# Mutating a minibinder against RsfS

The target was the bacterial ribosomal silencing factor RsfS.

Target sequence: MRRPSSLQADAQSLPRRNPAHPVSPQVVVDAIVHLLDARKAADIVTIPLAGKSALADFMVIASGSSHRQVTALAELTLKELSGLGIRRVSVEGLPQADWVLIDAGDVIVHIFRPEVRAFYNLEKLWMAPTLPENAPTAH

Starting binder sequence: SKEEFRRRVEEAIRLAKEFEFEEIAEMLEEILEEFERTGEIEKIGSDFVNNALYLLRKLKRLRQ

Folding the sequences together gives this model.
Amino acid sequence: MRRPSSLQADAQSLPRRNPAHPVSPQVVVDAIVHLLDARKAADIVTIPLAGKSALADFMVIASGSSHRQVTALAELTLKELSGLGIRRVSVEGLPQADWVLIDAGDVIVHIFRPEVRAFYNLEKLWMAPTLPENAPTAH
Amino acid sequence: SKEEFRRRVEEAIRLAKEFEFEEIAEMLEEILEEFERTGEIEKIGSDFVNNALYLLRKLKRLRQ
Repeated sequence: MRRPSSLQADAQSLPRRNPAHPVSPQVVVDAIVHLLDARKAADIVTIPLAGKSALADFMVIASGSSHRQVTALAELTLKELSGLGIRRVSVEGLPQADWVLIDAGDVIVHIFRPEVRAFYNLEKLWMAPTLPENAPTAH
Repeated sequence: SKEEFRRRVEEAIRLAKEFEFEEIAEMLEEILEEFERTGEIEKIGSDFVNNALYLLRKLKRLRQ
């Protein structure tokens, strides 16, 4: 058996001298998850897509308790993306707000009504390779 | 229109199979079968078709 030892210092200052640099996907995810959590979105899930899909680097999924909350979460997410300098953003599912899809390129955000989320169950469709569950066949 | 809906579902099915998303393809086929049986476009099915087609088209563009 081998013992990989990689002791790396993780304390790294952000390179703040170049504000025109693209925002990393992890920074986008962290900002969106923080926003969704602060605004009381439910069941927030982040799915790294490396090795699973070319759609994005991350998929973020959350629920809003009402049409109004789903709409508000979506609008706040779009505002946050704009503040991060992300210009190419596509939106599906407004104004209906049953399932809003926000494509920010490296990050795709899904905001569902809870009953719609359960009906579609899309997160399982994109997560299958990383789930170690031997449980019943997924539906 | 109903003809446009049929075309979108059929494109989504083709793409789902191309990318080997078998469960998504099966869900789309069920939506198409129900549409052909009833002549009606159900909102839940239409939402699924639109959002799935968006993601599948993105995958196709990225491969190209």

All structures and binding effects here are computed predictions that only experiments could confirm.

## K43H, Y54R and L55V

The first mutant changed three residues in the binder's third helix. K43 had formed a salt bridge with target D98, Y54 had hydrogen-bonded to target S90 and D103, and binder L55 had packed against the target's own L55, L101 and W126.

It underperformed the starting design by a wide margin in silico and could not be placed reliably on the target. Losing a charge, an aromatic ring and some hydrophobic bulk together may have removed too much support.

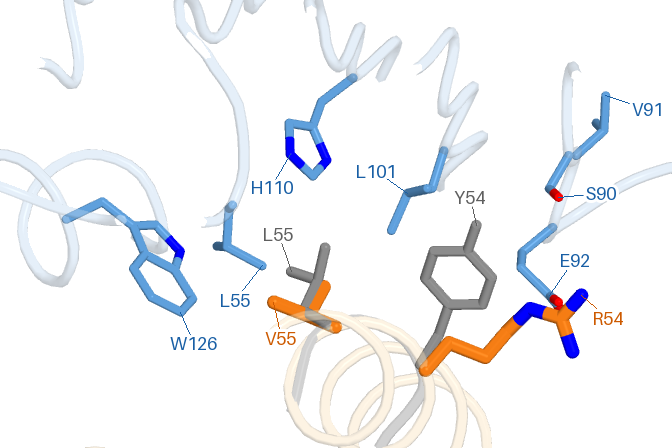
Y54R and L55V, overlaid on the earlier pose near target L55, E92, L101 and W126, with old side chains gray, new ones orange and target residues blue. Throughout, dashed lines are the polar contacts of just the one model drawn; a bond that most other predictions lack is treated as absent in the text.

## E23F, Y54V and L55N

E23, in the second helix, had rested against target L125. It was mutated along with Y54, which lay across target S90, E92, L101 and D103, and binder L55.

Predicted binding was far weaker, again with no dependable pose. Valine cannot make tyrosine's side-chain hydrogen bonds, and asparagine probably suited the hydrophobic surroundings of position 55 poorly.

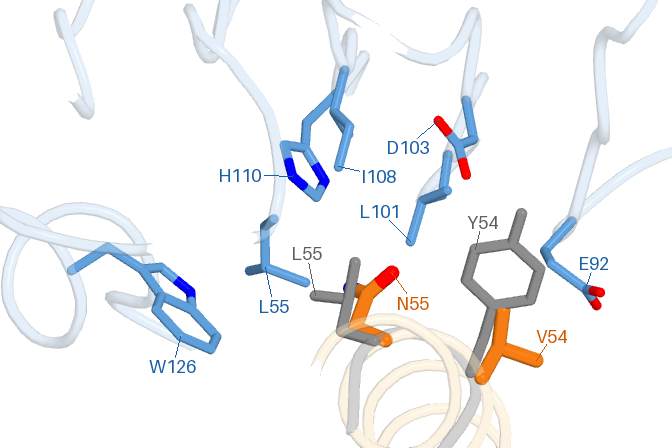
L55N and Y54V, overlaid on the earlier pose near target L55, L101, D103 and W126.

## F21L, N51W, K58M and L62I

Loop residue F21 had touched target W126, N51 target W99 and L101, and L62 target A54. K58 had paired with target D103 and hydrogen-bonded to the backbone of target L55 and G105.

This mutant badly underperformed in silico, and its placement was uncertain. Methionine cannot supply lysine's polar bonds, though any of the mutations could have contributed.

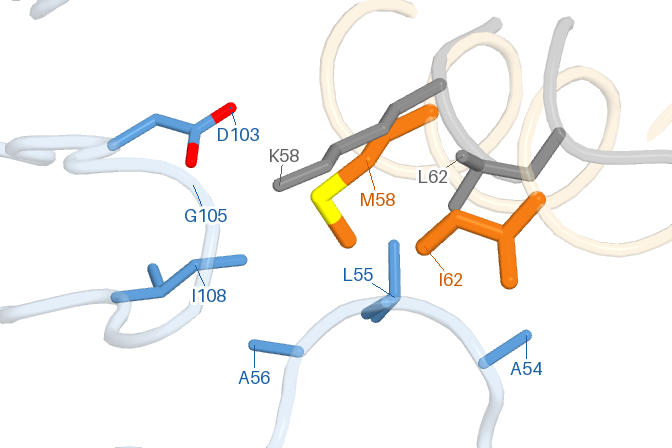
K58M and L62I, overlaid on the earlier pose near target A54, L55, D103 and G105.

## M27F, I44L and N51Q

M27, in the second helix, had packed on target L125, and N51 on target W99 and L101. I44 had contacted target F119 and Y120, bonding to the latter through its own backbone.

The mutant was predicted to bind more tightly and replaced the starting design as the incumbent. F27 packed on target Y120, and L44 kept the backbone bond. Q51 added a hydrogen bond to the backbone of target W99, plausibly because glutamine reaches farther than asparagine. The gain could not be assigned to any one mutation.

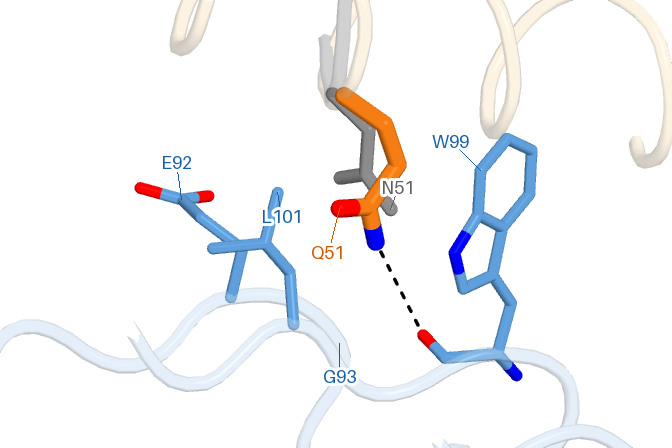
N51Q beside target E92, G93, W99 and L101.

## F21E and K43R

F21 had leaned on target W126, while K43 had touched target Q96 and paired with D98.

The pair outperformed the incumbent in silico and was carried forward. R43 preserved the salt bridge, and E21 made no lasting contact. These contacts did not explain the gain, but they suggested that the ring at 21 was dispensable.

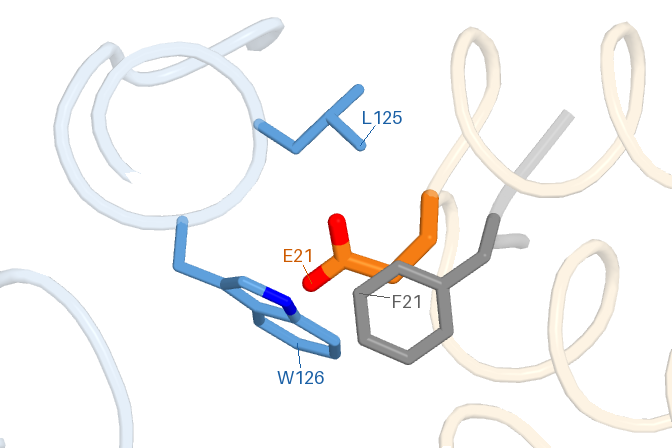
F21E beside target L125 and W126.

## E10K, E23G and S46A

E10 and S46, in the first and third helices, had no persistent contact with the target, and E23 only grazed target L125.

Predicted binding tightened, and all three mutations were kept. None of the new residues engaged the target, although binder Q51 now also packed on target E92. The effect may have been indirect, through the binder's overall charge or helix geometry.

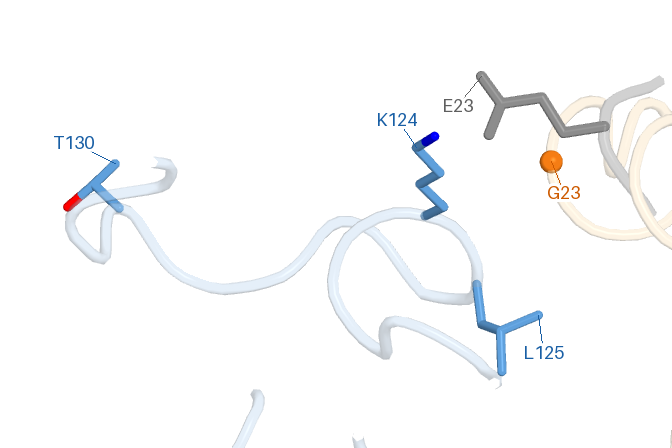
E23G near target K124, L125 and T130.

## F27R, L44P and Q51M

F27 had packed on target F119 and Y120. L44 had touched target V116 and F119 and made its backbone bond to Y120, while Q51 had bonded to the backbone of target W99.

This mutant underperformed the incumbent in silico. R27 hydrogen-bonded to the backbone of target F119 and Y120, and M51 packed on W99, Y120 and L122, but P44 retained only the F119 contact. Binder F48 also lost touch with target W99. Proline, which lacks a backbone NH, may have disturbed the third helix.

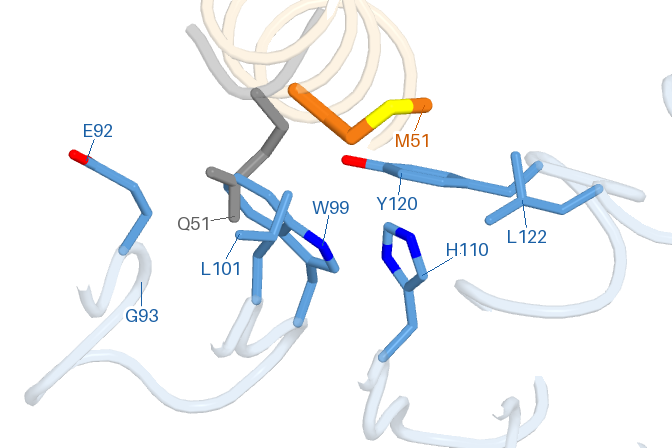
Q51M among target W99, L101, H110, Y120 and L122.

## E21K, L44M, F48V and L55I

E21 had brushed target L125 and W126, and L44 had lain against V116 and F119. In the middle of the interface, F48 had packed on target W99, Y120 and L125, and binder L55 on target L55, L101 and W126.

The mutant was predicted to bind much more weakly. I55 kept the same partners and K21 stayed peripheral, but M44 moved to target E115 and V48 touched only L122. Valine was probably too small for the surface the ring had covered.

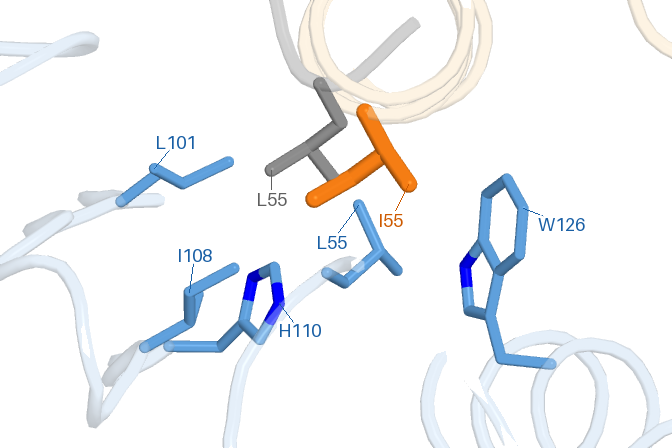
L55I among target L55, L101, I108 and W126.

## L44F and F48Y

These mutations enlarged two residues on neighboring helical turns, both of which had engaged target Y120.

The mutant underperformed in silico and adopted a different pose. F44 packed on target L131 and P132, while Y48 touched P129 and hydrogen-bonded to the backbone of L125. The extra bulk or the new hydroxyl may have fitted the original site poorly, favoring contacts toward the target's C-terminus.

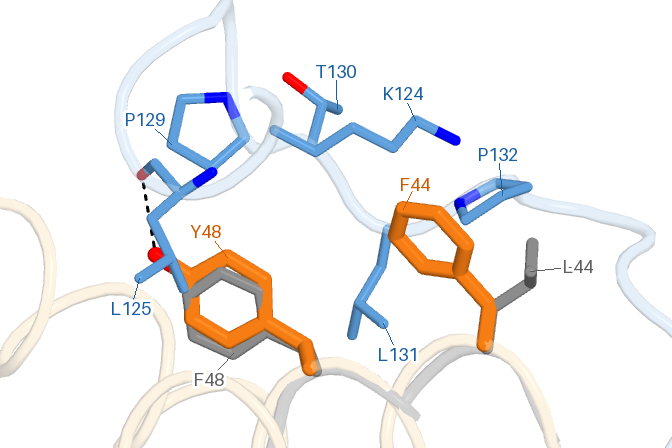
F48Y and L44F near target L125, P129, L131 and P132, with the old binder overlaid on the new pose.

## N50R and K58N

N50, in the third helix, had hydrogen-bonded to target E92. K58 had linked target D103 with the backbone of target L55 and G105.

Predicted binding fell sharply. R50 formed a salt bridge with target E92, but N58 managed only a hydrogen bond to D103, and binder Y54 lost its hold on that aspartate. Lysine's length and charge likely supported a network that the new salt bridge could not replace.

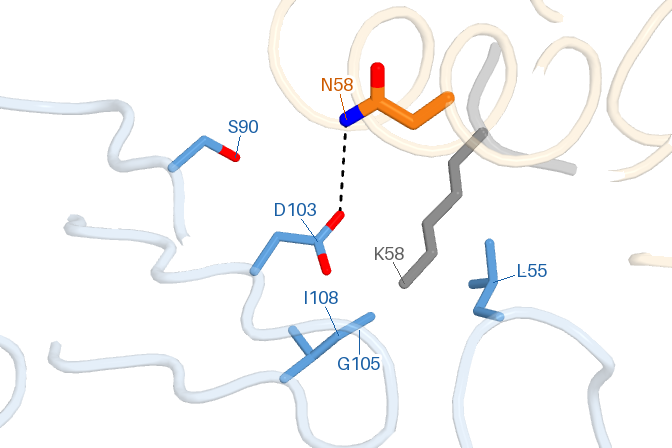
K58N beside target L55, D103 and G105.

## D47Y and L59F

Binder D47 had sat close to the similarly charged target D98, and L59 had packed on target A54 and L55.

Against the incumbent, the mutant underperformed heavily in silico. Y47 packed on target Q96 and D98, and F59 kept leucine's partners. The contacts offered no clear explanation, and removing an apparent repulsion was not enough to improve this mutant.

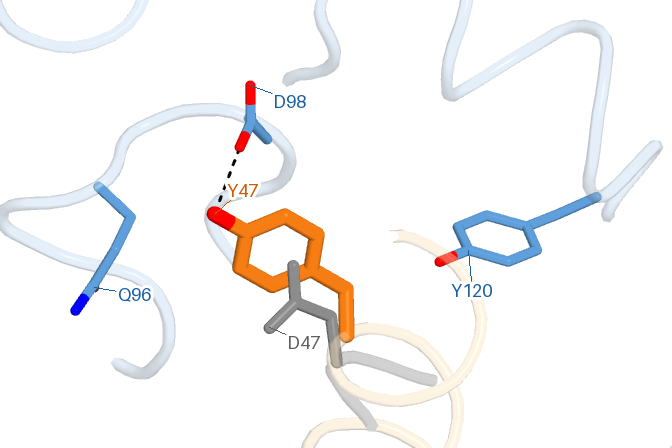
D47Y beside target Q96, D98 and Y120.

## F48I, Q51L and L55K

These residues lined one face of the third helix, with F48 against target W99, Y120 and L125, Q51 against E92, W99 and L101, and binder L55 against target L55, L101 and W126.

Far weaker binding was predicted, and no trustworthy pose emerged. Shrinking position 48 while putting a charge into a hydrophobic patch probably undermined the center of the interface.

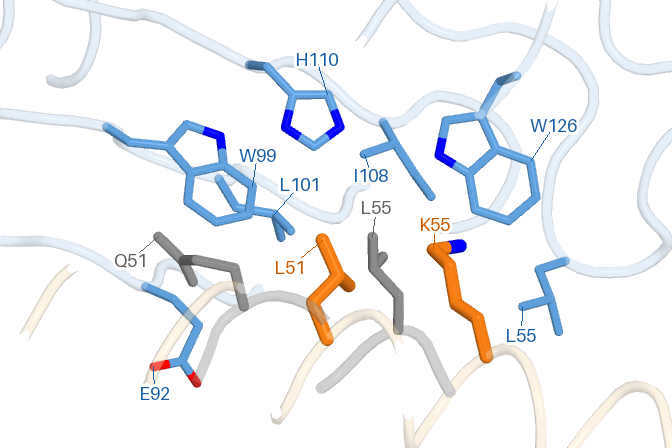
Q51L and L55K near target L55, W99, L101 and W126.

## F27R, F48W, Q51M and L62A

F27 and F48 had both packed on target Y120, Q51 had bonded to the backbone of W99, and L62 had only skimmed target A54 and L55.

This mutant outperformed the incumbent in silico and took its place. In a shifted pose, W48 packed on target F119, Y120, L122 and L125 and hydrogen-bonded to the Y120 backbone. R27 bonded to the backbone of target F119 and Y120, and M51 packed on W99, H110, Y120 and L122. Binder E21 gained hydrogen bonds to target S53 and W126, while A62 made no regular contact and L44 lost its backbone bond.

F27R and Q51M had fared worse alongside L44P, so context mattered. Tryptophan's broad ring and NH donor plausibly helped, as may the absence of proline, but neither was tested alone.

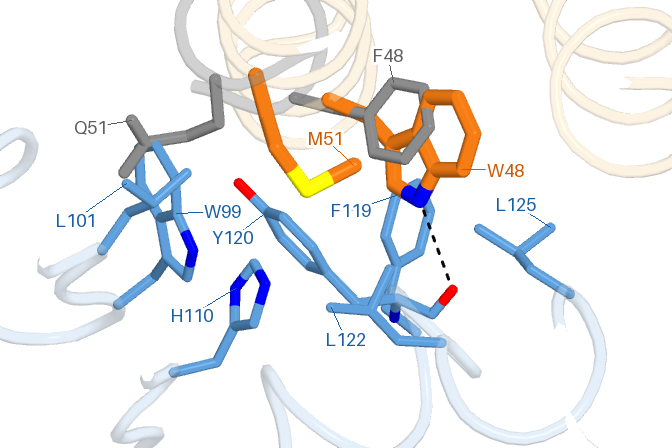
Q51M and F48W among target W99, H110, F119, Y120, L122 and L125.

## R43H, W48M and K58E

R43 and K58 had formed salt bridges with target D98 and D103, respectively, and W48 had covered the target's helical patch around Y120.

The mutant was predicted to bind far more weakly, and its pose moved. H43 scarcely reached target D98, M48 lacked tryptophan's hydrogen bond, and E58 placed a negative charge beside D103. Repulsion probably compounded the lost attractions.

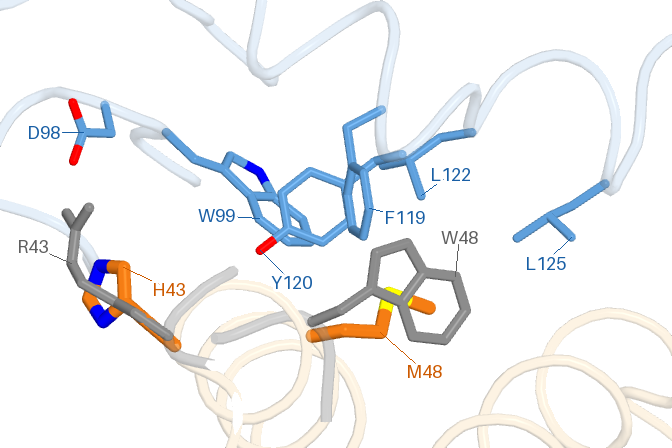
W48M and R43H near target D98, W99, Y120 and L122.

## E21M, R43Y, K58M and L59M

E21 had hydrogen-bonded to target S53 and W126, R43 and K58 had paired with the two target aspartates, and L59 had rested on target A54 and L55.

In silico, this mutant greatly underperformed and could not be positioned with confidence. Giving up both salt bridges and the glutamate's hydrogen bonds was a likely cause.

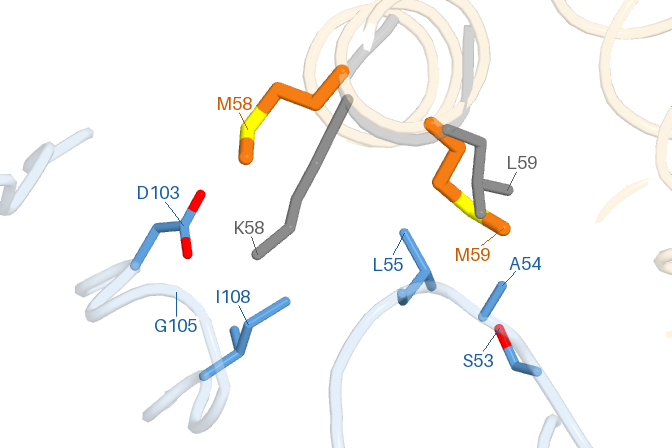
K58M and L59M, overlaid on the earlier pose near target A54, L55, D103 and G105.

## R27L, R43N and L59M

R27 had bonded to the backbone of target F119 and Y120, R43 had paired with D98, and L59 had touched target A54 and L55.

Predicted binding was much weaker. The pose shifted, with L27 packing on target L125, N43 out of contact and M59 touching only target L55. Binder W48 also lost its bond to the Y120 backbone. The arginines may have helped hold tryptophan in place.

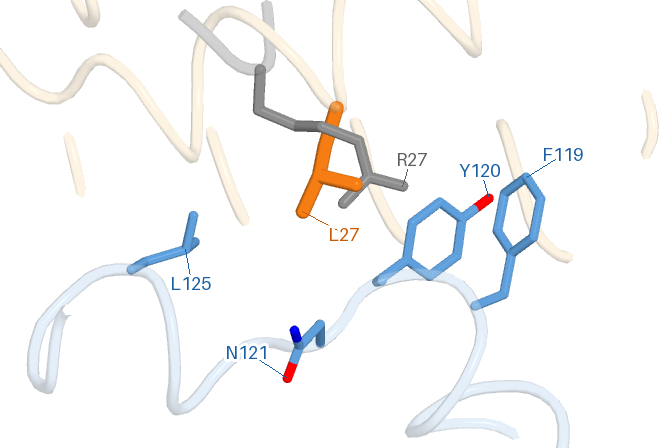
R27L beside target F119, Y120, N121 and L125.

## What RsfS wants from a binder

The best design carried E10K, F21E, E23G, M27R, K43R, I44L, S46A, F48W, N51M and L62A. It far outperformed the starting binder in silico, with a confidently modelled interface.

Final binder sequence: SKEEFRRRVKEAIRLAKEFEEEGIAERLEEILEEFERTGEIERLGADWVNMALYLLRKLKRARQ

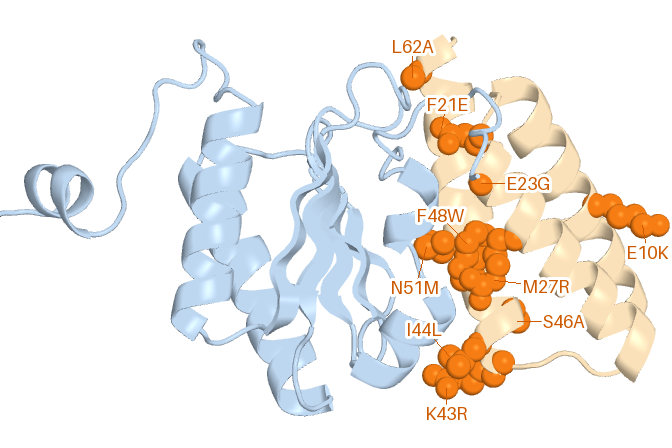
The final complex, with the target pale blue, the binder pale orange and side chains that differ from the start as orange spheres.

The predictions favored a hydrophobic face on the binder's third helix: a large aromatic at 48, tryptophan in the best design, against target F119, Y120, L122 and L125, with methionine at 51 reaching W99 and H110. Leucines at 44, 55 and 59 extended that face, and Y54 lay across the target's strands, bonding to D103.

Around this core, they favored long, positive side chains at 43 and 58, facing target D98 and D103. R27 suited the target backbone at F119 and Y120, and E21 suited S53 and W126. Positions 23 and 62 tolerated small residues.

The predictions argued against removing either positive charge, shrinking 48, replacing Y54, putting a polar residue at 55 or proline at 44, and combining aromatics at 47 and 59. Because every mutant carried several mutations, these preferences were inferred from combinations.